The target was an Asp23/Gls24 family envelope stress response protein from Anaerococcus.

Target sequence, possibly a single domain: MSGSFINGSVKIADEILDQIAVAAASDVYGVYCEDNQDKSFRLHKRNSKSKVKKHGENLHFTLDVNFDRNINVRKTVKKIQENVKNIVENMTGISVTRVDVNVGNLEI

Starting nanobody, numbered sequentially along its chain: QVQLVESGGGLVQAGGSLRLSCAASGSSRINGVWGWYRQAPGKQRELVAAIFPSGTTIYADSVKGRFTLSRDNAKNTVYLQMNSLKPEDTAVYYCNVARRPSYWGQGTQVTVSS

Here is the predicted structure of the unmutated complex.
């Protein structure tokens, strides 16, 4: 099994897992995550583009992304799900069993 | 089918610098997420830094601002520039490429003396 480590998984904070997931999603053609750096002075929480949760011994991610125009939504969501799962599992040794993708710029 | 070779480790005084290299051989260009991990004796292996195909980098909080990860695609090599080293950075440093299958190097020892 790829990502297996001798005494269990790599130590990684949830915030870092969220950053990994966002970067993995953004690597998919036609996908971008909103830029949220211009923060108001009420502190914004980090990881607003990704939320990781433990579910048993597995990870679930919920991602907020935007798509470029004229790309295939279904195929692109599937590519995001596959890429996030593969990268996180290979980097951490922890199984990813669910990746939910919210596409913000397709609300009509 | 791919071998990763780490180099550049050694003994250095606190406040000093080292540059680690991880070179891939055996195949042509390796496309994936390259990561550096470290493990001190008796401790869990931890992620230090990673670089994505897009060039996006991620760093552990403990090394942010002191370590810089870069990539030379022509040489199939990534570099970890480690500045302002502290005794707590002492560990074996491992390179990894996170793809199917995942590839790991053999590790290079970094020792930072007071």
């Amino acid at each position: 099994m790829s990502g297996s480590f001798i005494n269990g998984s790599v130590k990684i904070a949830d915030e870092i897992l969220d950053q990994i997931a966002v970067a993995a999603a953004s690597d998919v053609y036609g996908v971008y995550c909103e830029d949220n750096q211009d923060k108001s002075f009420r502190l914004h929480k980090r990881n607003s583009k990704s939320k990781v949760k433990k579910h048993g011994e597995n990870l679930h991610f919920t991602l907020d992304v935007n798509f470029d125009r004229n790309i295939n939504v279904r195929k692109t969501v599937k590519k995001i799900q596959e890429n996030v799962k593969n990268i996180v599992e290979n980097m951490t040794g922890i199984s990813v069993t669910r990746v939910d993708v919210n596409v913000g710029n397709l609300e009509i | 089918q791919v071998q990763l070779v780490e180099s550049g480790g050694g003994l250095v005084q606190a406040g000093g610098s080292l540059r680690l290299s991880c070179a891939a051989s055996g195949s042509s260009r390796i496309n994936g997420v390259w990561g550096w991990y470290r493990q001190a004796p008796g401790k869990q292996r931890e992620l230090v830094a990673a670089i994505f195909p897009s060039g996006t980098t991620i760093y552990a909080d403990s090394v942010k601002g002191r370590f810089t990860l870069s990539r030379d695609n022509a040489k199939n090599t990534v570099y970890l520039q480690m500045n302002s080293l502290k005794p707590e950075d002492t560990a074996v440093y491992y390179c990894n490429v996170a793809r199917r299958p995942s590839y790991w190097g053999q590790g290079t020892q970094v020792t930072v003396s007071s």

Nothing here was measured at the bench; all structures and effects on binding are computational predictions.

We began with P53L in the binder's CDR2, a swap predicted to be binding-neutral. The proline had only grazed target D27, whereas the leucine rested against it and added a backbone hydrogen bond. Elsewhere, though, the binder's framework lost contacts with target V10 and K11. Gains and losses may have cancelled, and the starting design remained the running best.

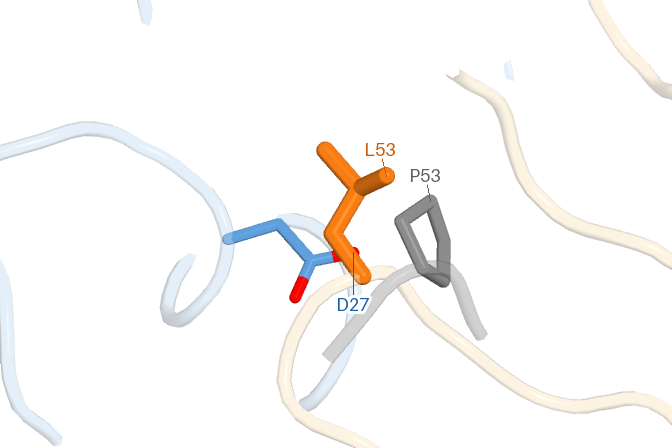
P53L beside target D27, with the old side chain in gray, the new one in orange and the target in blue. Only one of the repeated predictions is pictured each time, with dashes for its possible hydrogen bonds; only those that persist from model to model count as bonds in the text.

All told, the mutant carrying V33D and I58Q was predicted to bind far more weakly. Binder V33, in CDR1, had sat against target I87 and M91, and I58, in CDR2, against I16, Q19 and I20. With both swaps, no reliable bound arrangement emerged. Polar groups probably suited these largely greasy patches poorly, although we could not divide the blame.

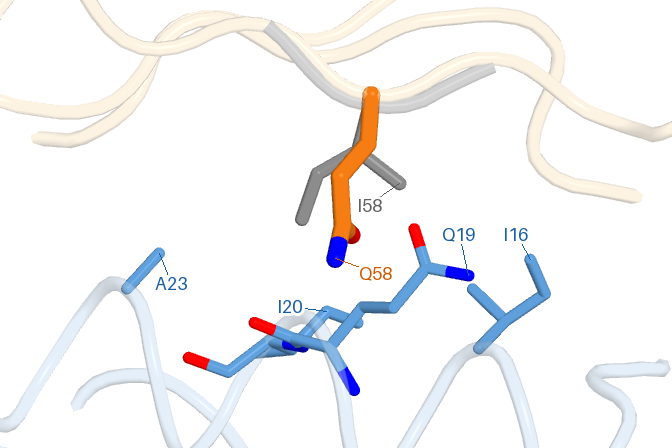
I58Q near target I16, Q19, I20 and A23, with the mutant overlaid on the earlier design's pose.

According to the prediction, F52I made the binder worse at holding the target. This CDR2 phenylalanine had spanned five helical target residues: I20, A23, A24, D27 and I87. Isoleucine reached only A23, and binder Y37 and L47 lost their hold on target M91. Being hydrophobic was apparently not enough without the broad ring.

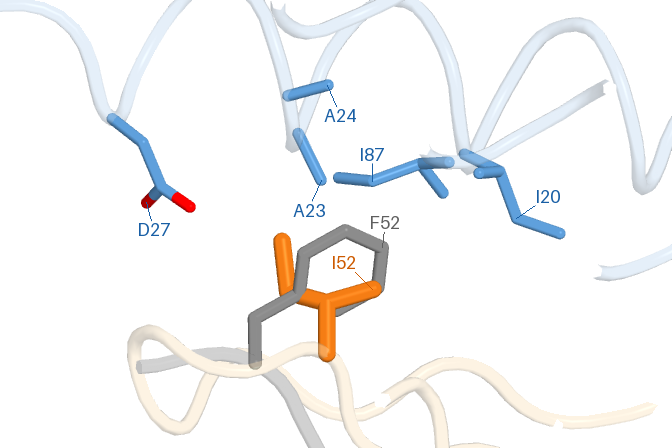
F52I among target I20, A23, A24, D27 and I87.

The mutant combining V33P with P101G came out as affinity-enhancing in the model and became the running best. Proline touched the same target I87 and M91 as valine had, position 101 in CDR3 made no lasting contact either way, and binder S54 lost its hydrogen bond to target D27. So the contacts did not explain the gain. A stiffer CDR1 or a freer CDR3 might have contributed, but neither swap was tested alone.

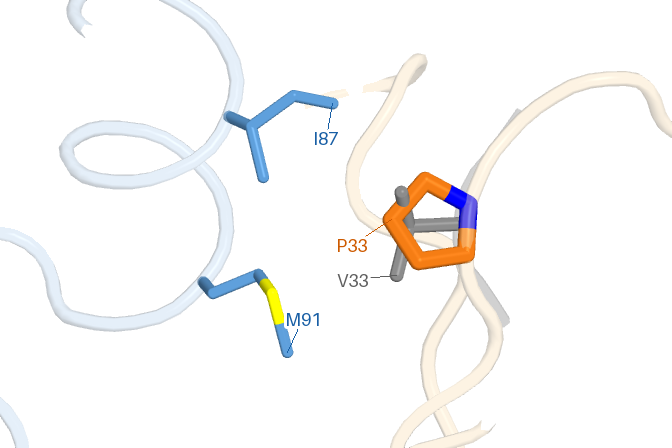
V33P against target I87 and M91.

For this binder, A98K in CDR3 was predicted to hinder binding. Alanine had nestled against target N90 and M91, and lysine kept only N90. A long, charged side chain was probably awkward so close to the methionine.

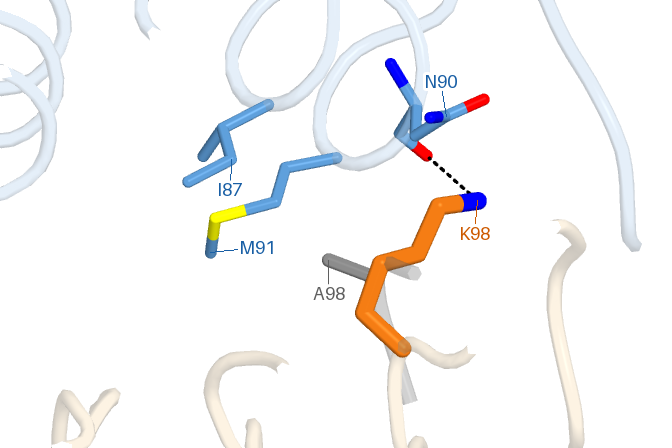
A98K near target I87, N90 and M91.

The R100G mutant was computed to bind more strongly, and it became the running best, carrying V33P and P101G along. The arginine had made no steady contact, and glycine merely brushed target N90. The action was next door: the backbone of binder G101 now hydrogen-bonded to N90, and S102 bonded to N90's backbone. Target M91 also gained binder F52 as a partner while losing A98. Glycine plausibly let CDR3 bend into a better position against the helix.

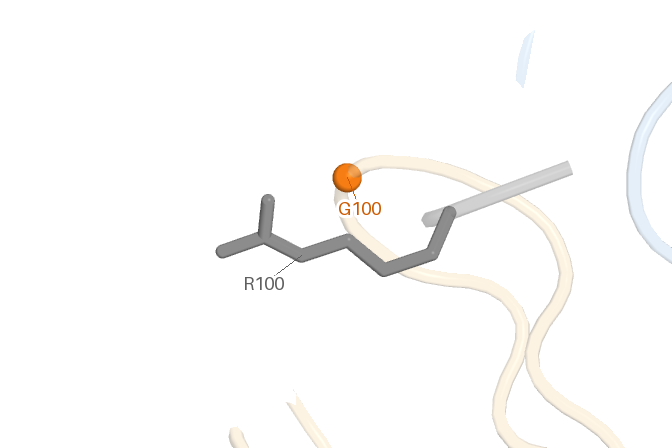
R100G, with no target residue near enough to be drawn.

F52K left the binder far worse at holding the target, by the prediction. The ring had been lying on target I20, A23 and M91; with lysine, the model could not place the binder with any confidence. Burying a charge among those nonpolar side chains was likely too costly.

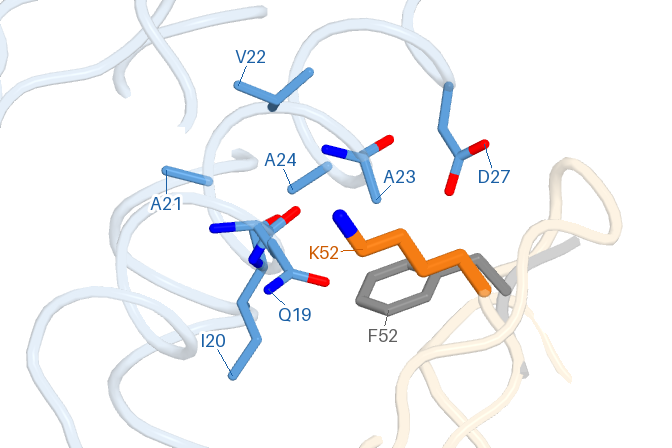
F52K near target I20, A23, A24 and D27, with the mutant superimposed on the earlier design's pose.

Together, A98G and G100T were predicted to lower affinity. Position 98 now scarcely reached target N90, position 100 lost its light touch there, and the hydrogen bonds from binder G101 and S102 to N90 both vanished. Losing the alanine's methyl group, losing the glycine's flexibility, or both could have unseated the loop.

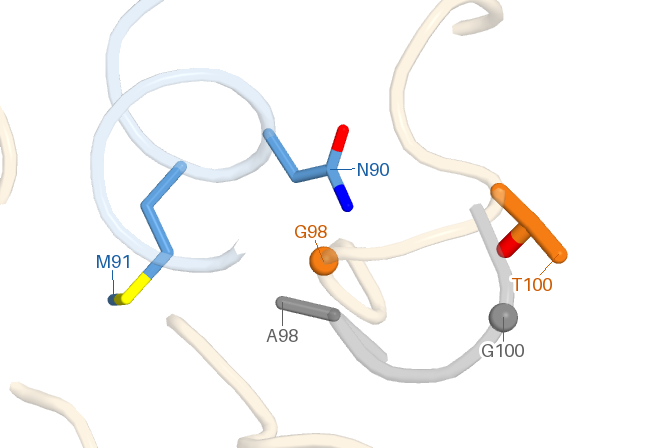
A98G and G100T, with target N90 and M91.

P33I was expected to hinder binding severely. Isoleucine still met target I87 and M91, as proline had, but other binder residues let go: F52 of target M91, P53 of D27, and G101 of N90. The larger side chain may have propped the surfaces apart, or CDR1 may have needed proline's rigidity.

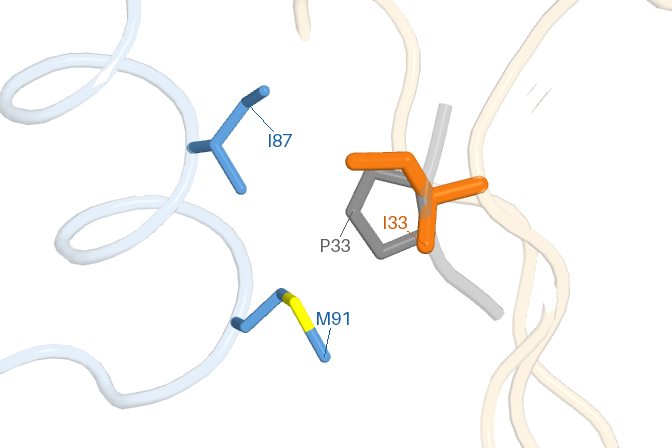
P33I against target I87 and M91.

On balance, the A98W mutant bound more weakly in the model. Tryptophan extended alanine's contact with target N90 to N86 and I87, and binder N96 and S102 made new hydrogen bonds to N90. Yet G101's bond to N90 and S102's bond to its backbone were lost. The bulky ring probably bought its extra contact by displacing the loop.

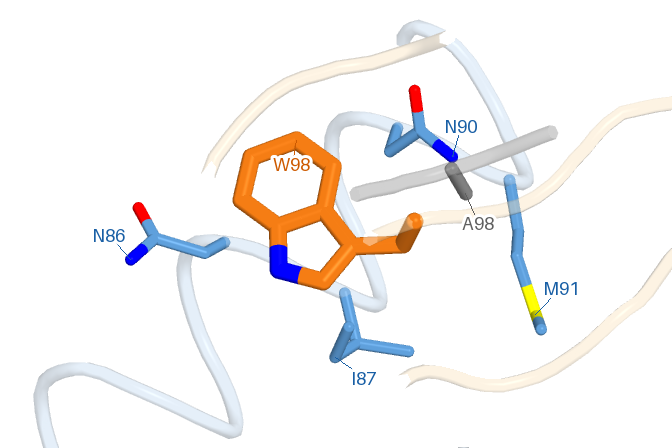
A98W among target N86, I87, N90 and M91.

According to the prediction, F52H with N96Y made the binder much worse at holding the target. F52 had covered target I20, A23 and M91, while N96, in CDR3, had only skimmed N90. The mutant had no dependable docking position. A smaller, more polar ring at 52 was a plausible culprit, but the tyrosine could also have interfered.

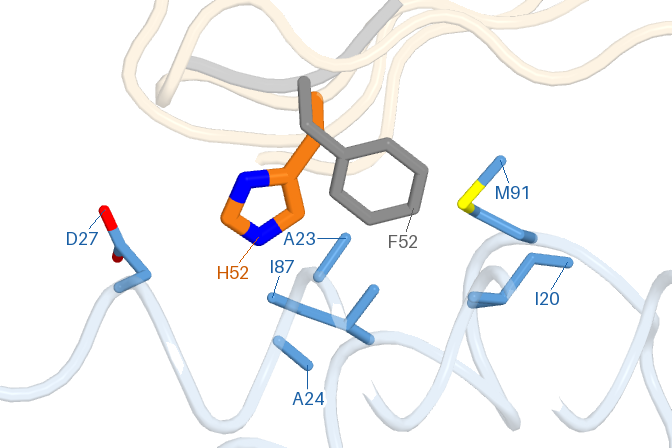
F52H with target I20, A23, A24, D27, I87 and M91.

A98V came out as affinity-preserving in the calculation, and the running best kept its alanine. Valine retained target N90 and added I87, while a backbone hydrogen bond to N90 passed from binder G101 to S102. There seemed to be room for a modest nonpolar side chain here, though no reward for it.

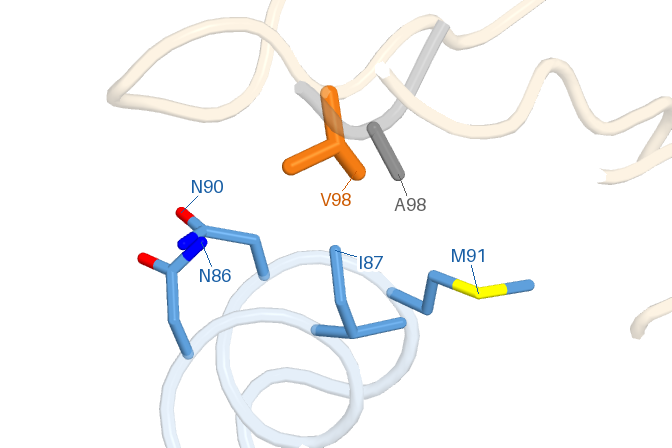
A98V beside target N86, I87, N90 and M91.

For this binder, F52M was predicted to hinder binding badly. Of the ring's target partners, I20, A23 and M91, methionine kept only A23. Binder P53 also slipped off target D27, and A98 and G101 off N90. A flexible chain apparently could not replace a flat, rigid ring.

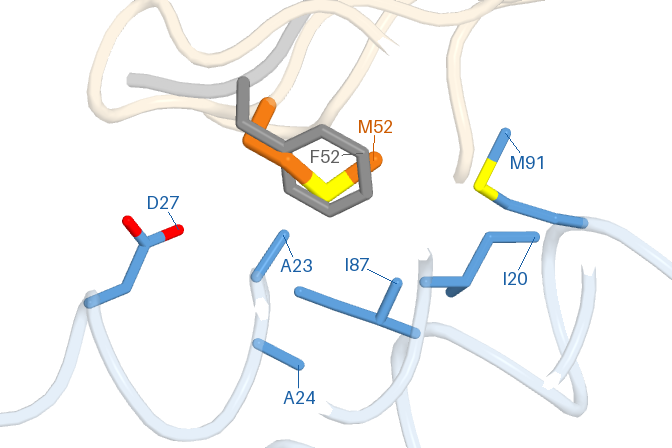
F52M surrounded by target I20, A23, A24, D27, I87 and M91.

The S102E mutant, in CDR3, was modelled as binding far more weakly. Serine had leaned on target N90 and hydrogen-bonded to its backbone; glutamate made no stable contact, and binder A98 and G101 lost N90 too. That fitted simple chemistry, since a charged glutamate cannot donate a hydrogen bond to a backbone carbonyl as serine can.

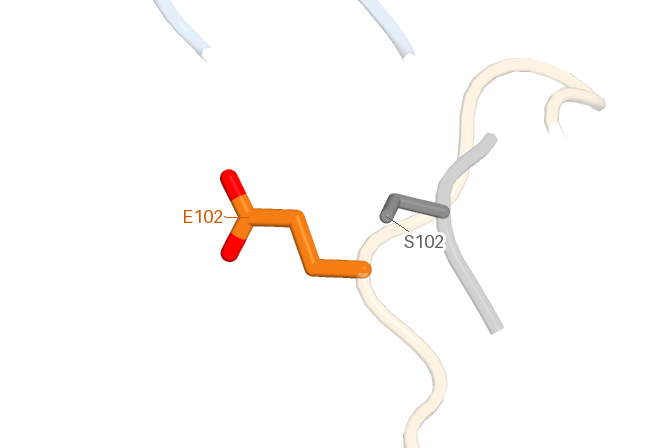
S102E, with the old binder overlaid on the new pose and no target residue close enough to show.

With P33A and P53I, the binder's predicted hold on the target worsened. Alanine kept target I87 but lost M91. Isoleucine stayed on target D27, and the backbones of binder residues 53 and 54 gained hydrogen bonds to it. Since leucine had been tolerated at 53, suspicion fell on the thinner packing at 33, though the pair could not prove it.

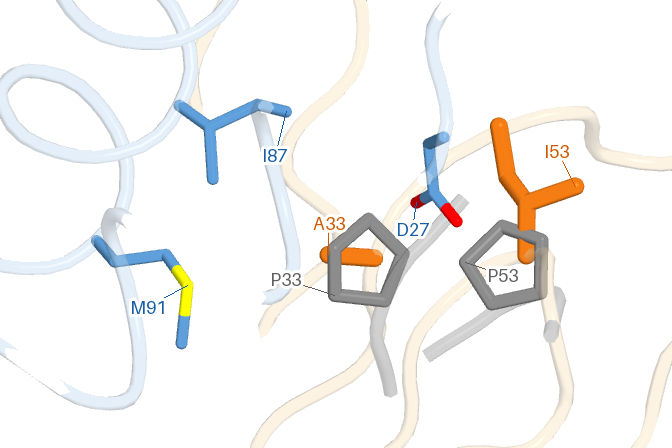
P33A and P53I with target D27, I87 and M91.

S54E with S102N was computed to be strongly affinity-lowering. In CDR2, a serine that had hardly touched target D27 became a glutamate pressed against it, negative charge beside negative charge. Asparagine preserved serine 102's contacts with target N90, although binder G101 lost its bond there. Repulsion was the likeliest explanation, but the asparagine may have shared the cost.

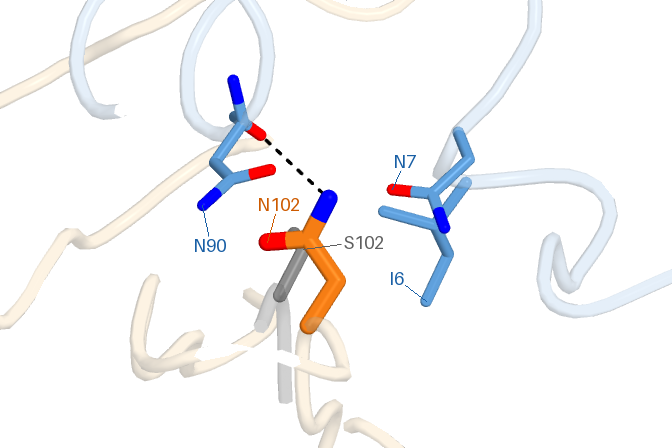
S102N near target I6, N7 and N90.

Two other CDR2 swaps, T56S and Y59Q, were together predicted to hinder binding. Position 56 lost a faint contact with target A23, and position 59 stayed just within reach of target I16. Such small differences did not account for the decline.

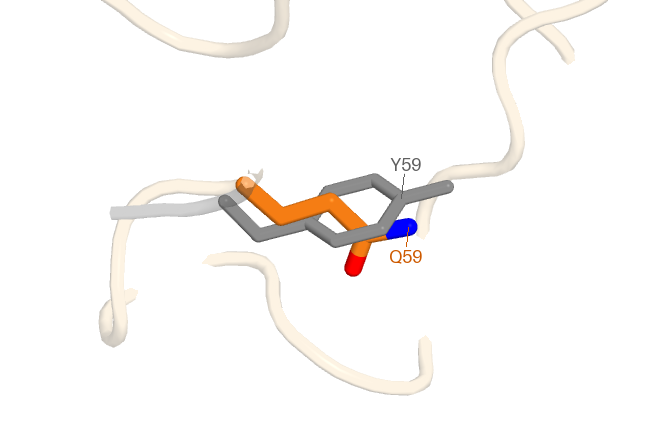
Y59Q, with no target residue within drawing distance.

All told, the mutant with P33G and P53T was expected to bind far more weakly. Glycine lost target M91 and barely reached I87, and binder L47 came off target I12. Threonine remained on target D27, which again gained backbone hydrogen bonds from binder residues 53 and 54. Those bonds did not rescue the pair, perhaps because glycine left a hydrophobic gap and a looser CDR1.

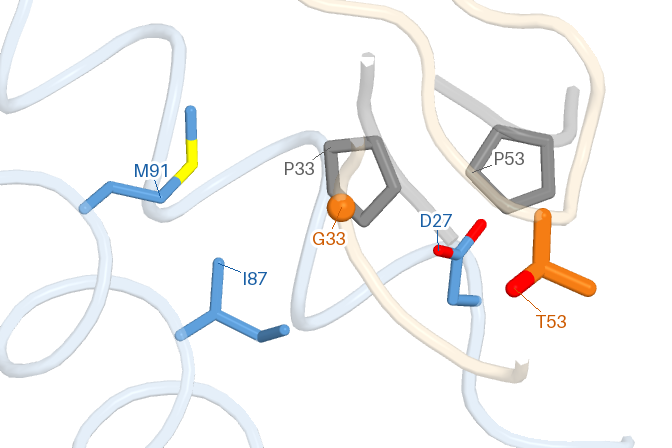
P33G and P53T with target D27, I87 and M91.

In the prediction, P53S with R99D made the binder no better or worse at holding the target, so neither was kept. Serine exchanged proline's packing on target D27 for a hydrogen bond, perhaps an even trade. Position 99, in CDR3, had no steady contact before or after, which may be why reversing its charge was tolerated.

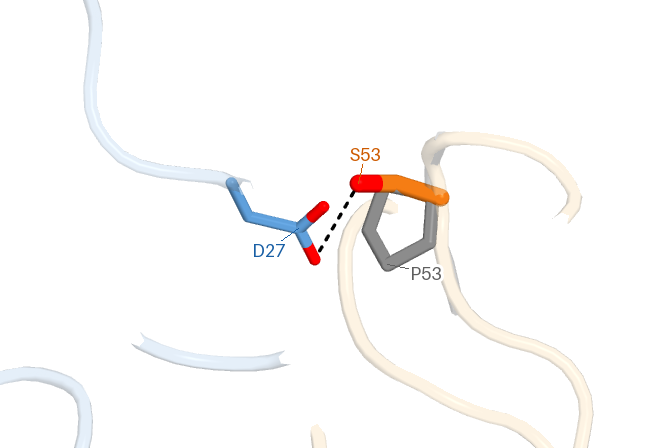
P53S beside target D27.

The overall best therefore carried V33P, R100G and P101G. It was predicted to bind far better than the starting nanobody, with a confidently modelled interface.

Its sequence was: QVQLVESGGGLVQAGGSLRLSCAASGSSRINGPWGWYRQAPGKQRELVAAIFPSGTTIYADSVKGRFTLSRDNAKNTVYLQMNSLKPEDTAVYYCNVARGGSYWGQGTQVTVSS

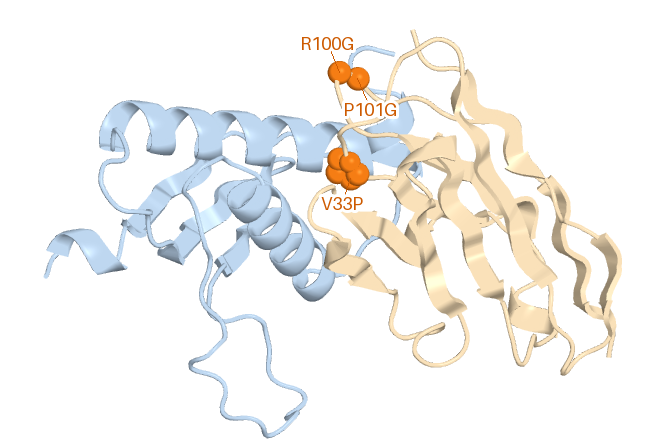
The final complex, with the target in pale blue, the binder in pale orange and side chains that differ from the start as orange spheres.

So what did this target want? The predictions favored hydrophobic cover for its helices. That meant phenylalanine at binder position 52, over target I20, A23 and M91, and a compact nonpolar residue at 33, against I87 and M91, with proline there in the best design. Binder I58 covered target I16, Q19 and I20. The framework contributed too, with Y37, Q44, R45 and L47 along the target's V10 to I12 loop, Y37 and L47 also on M91, and W104 on I6.

Around target N90, the predictions favored alanine or valine at binder position 98, glycines at 100 and 101, and a small hydrogen-bond donor, serine, at 102. Positions 53 and 99 appeared more forgiving. The things to avoid were replacing F52, putting a bulky or charged residue at 98, placing glutamate at 102, and probably shrinking residue 33 or setting an acid beside target D27. Extra contacts alone did not reliably improve predicted binding, especially when existing ones were lost to make them.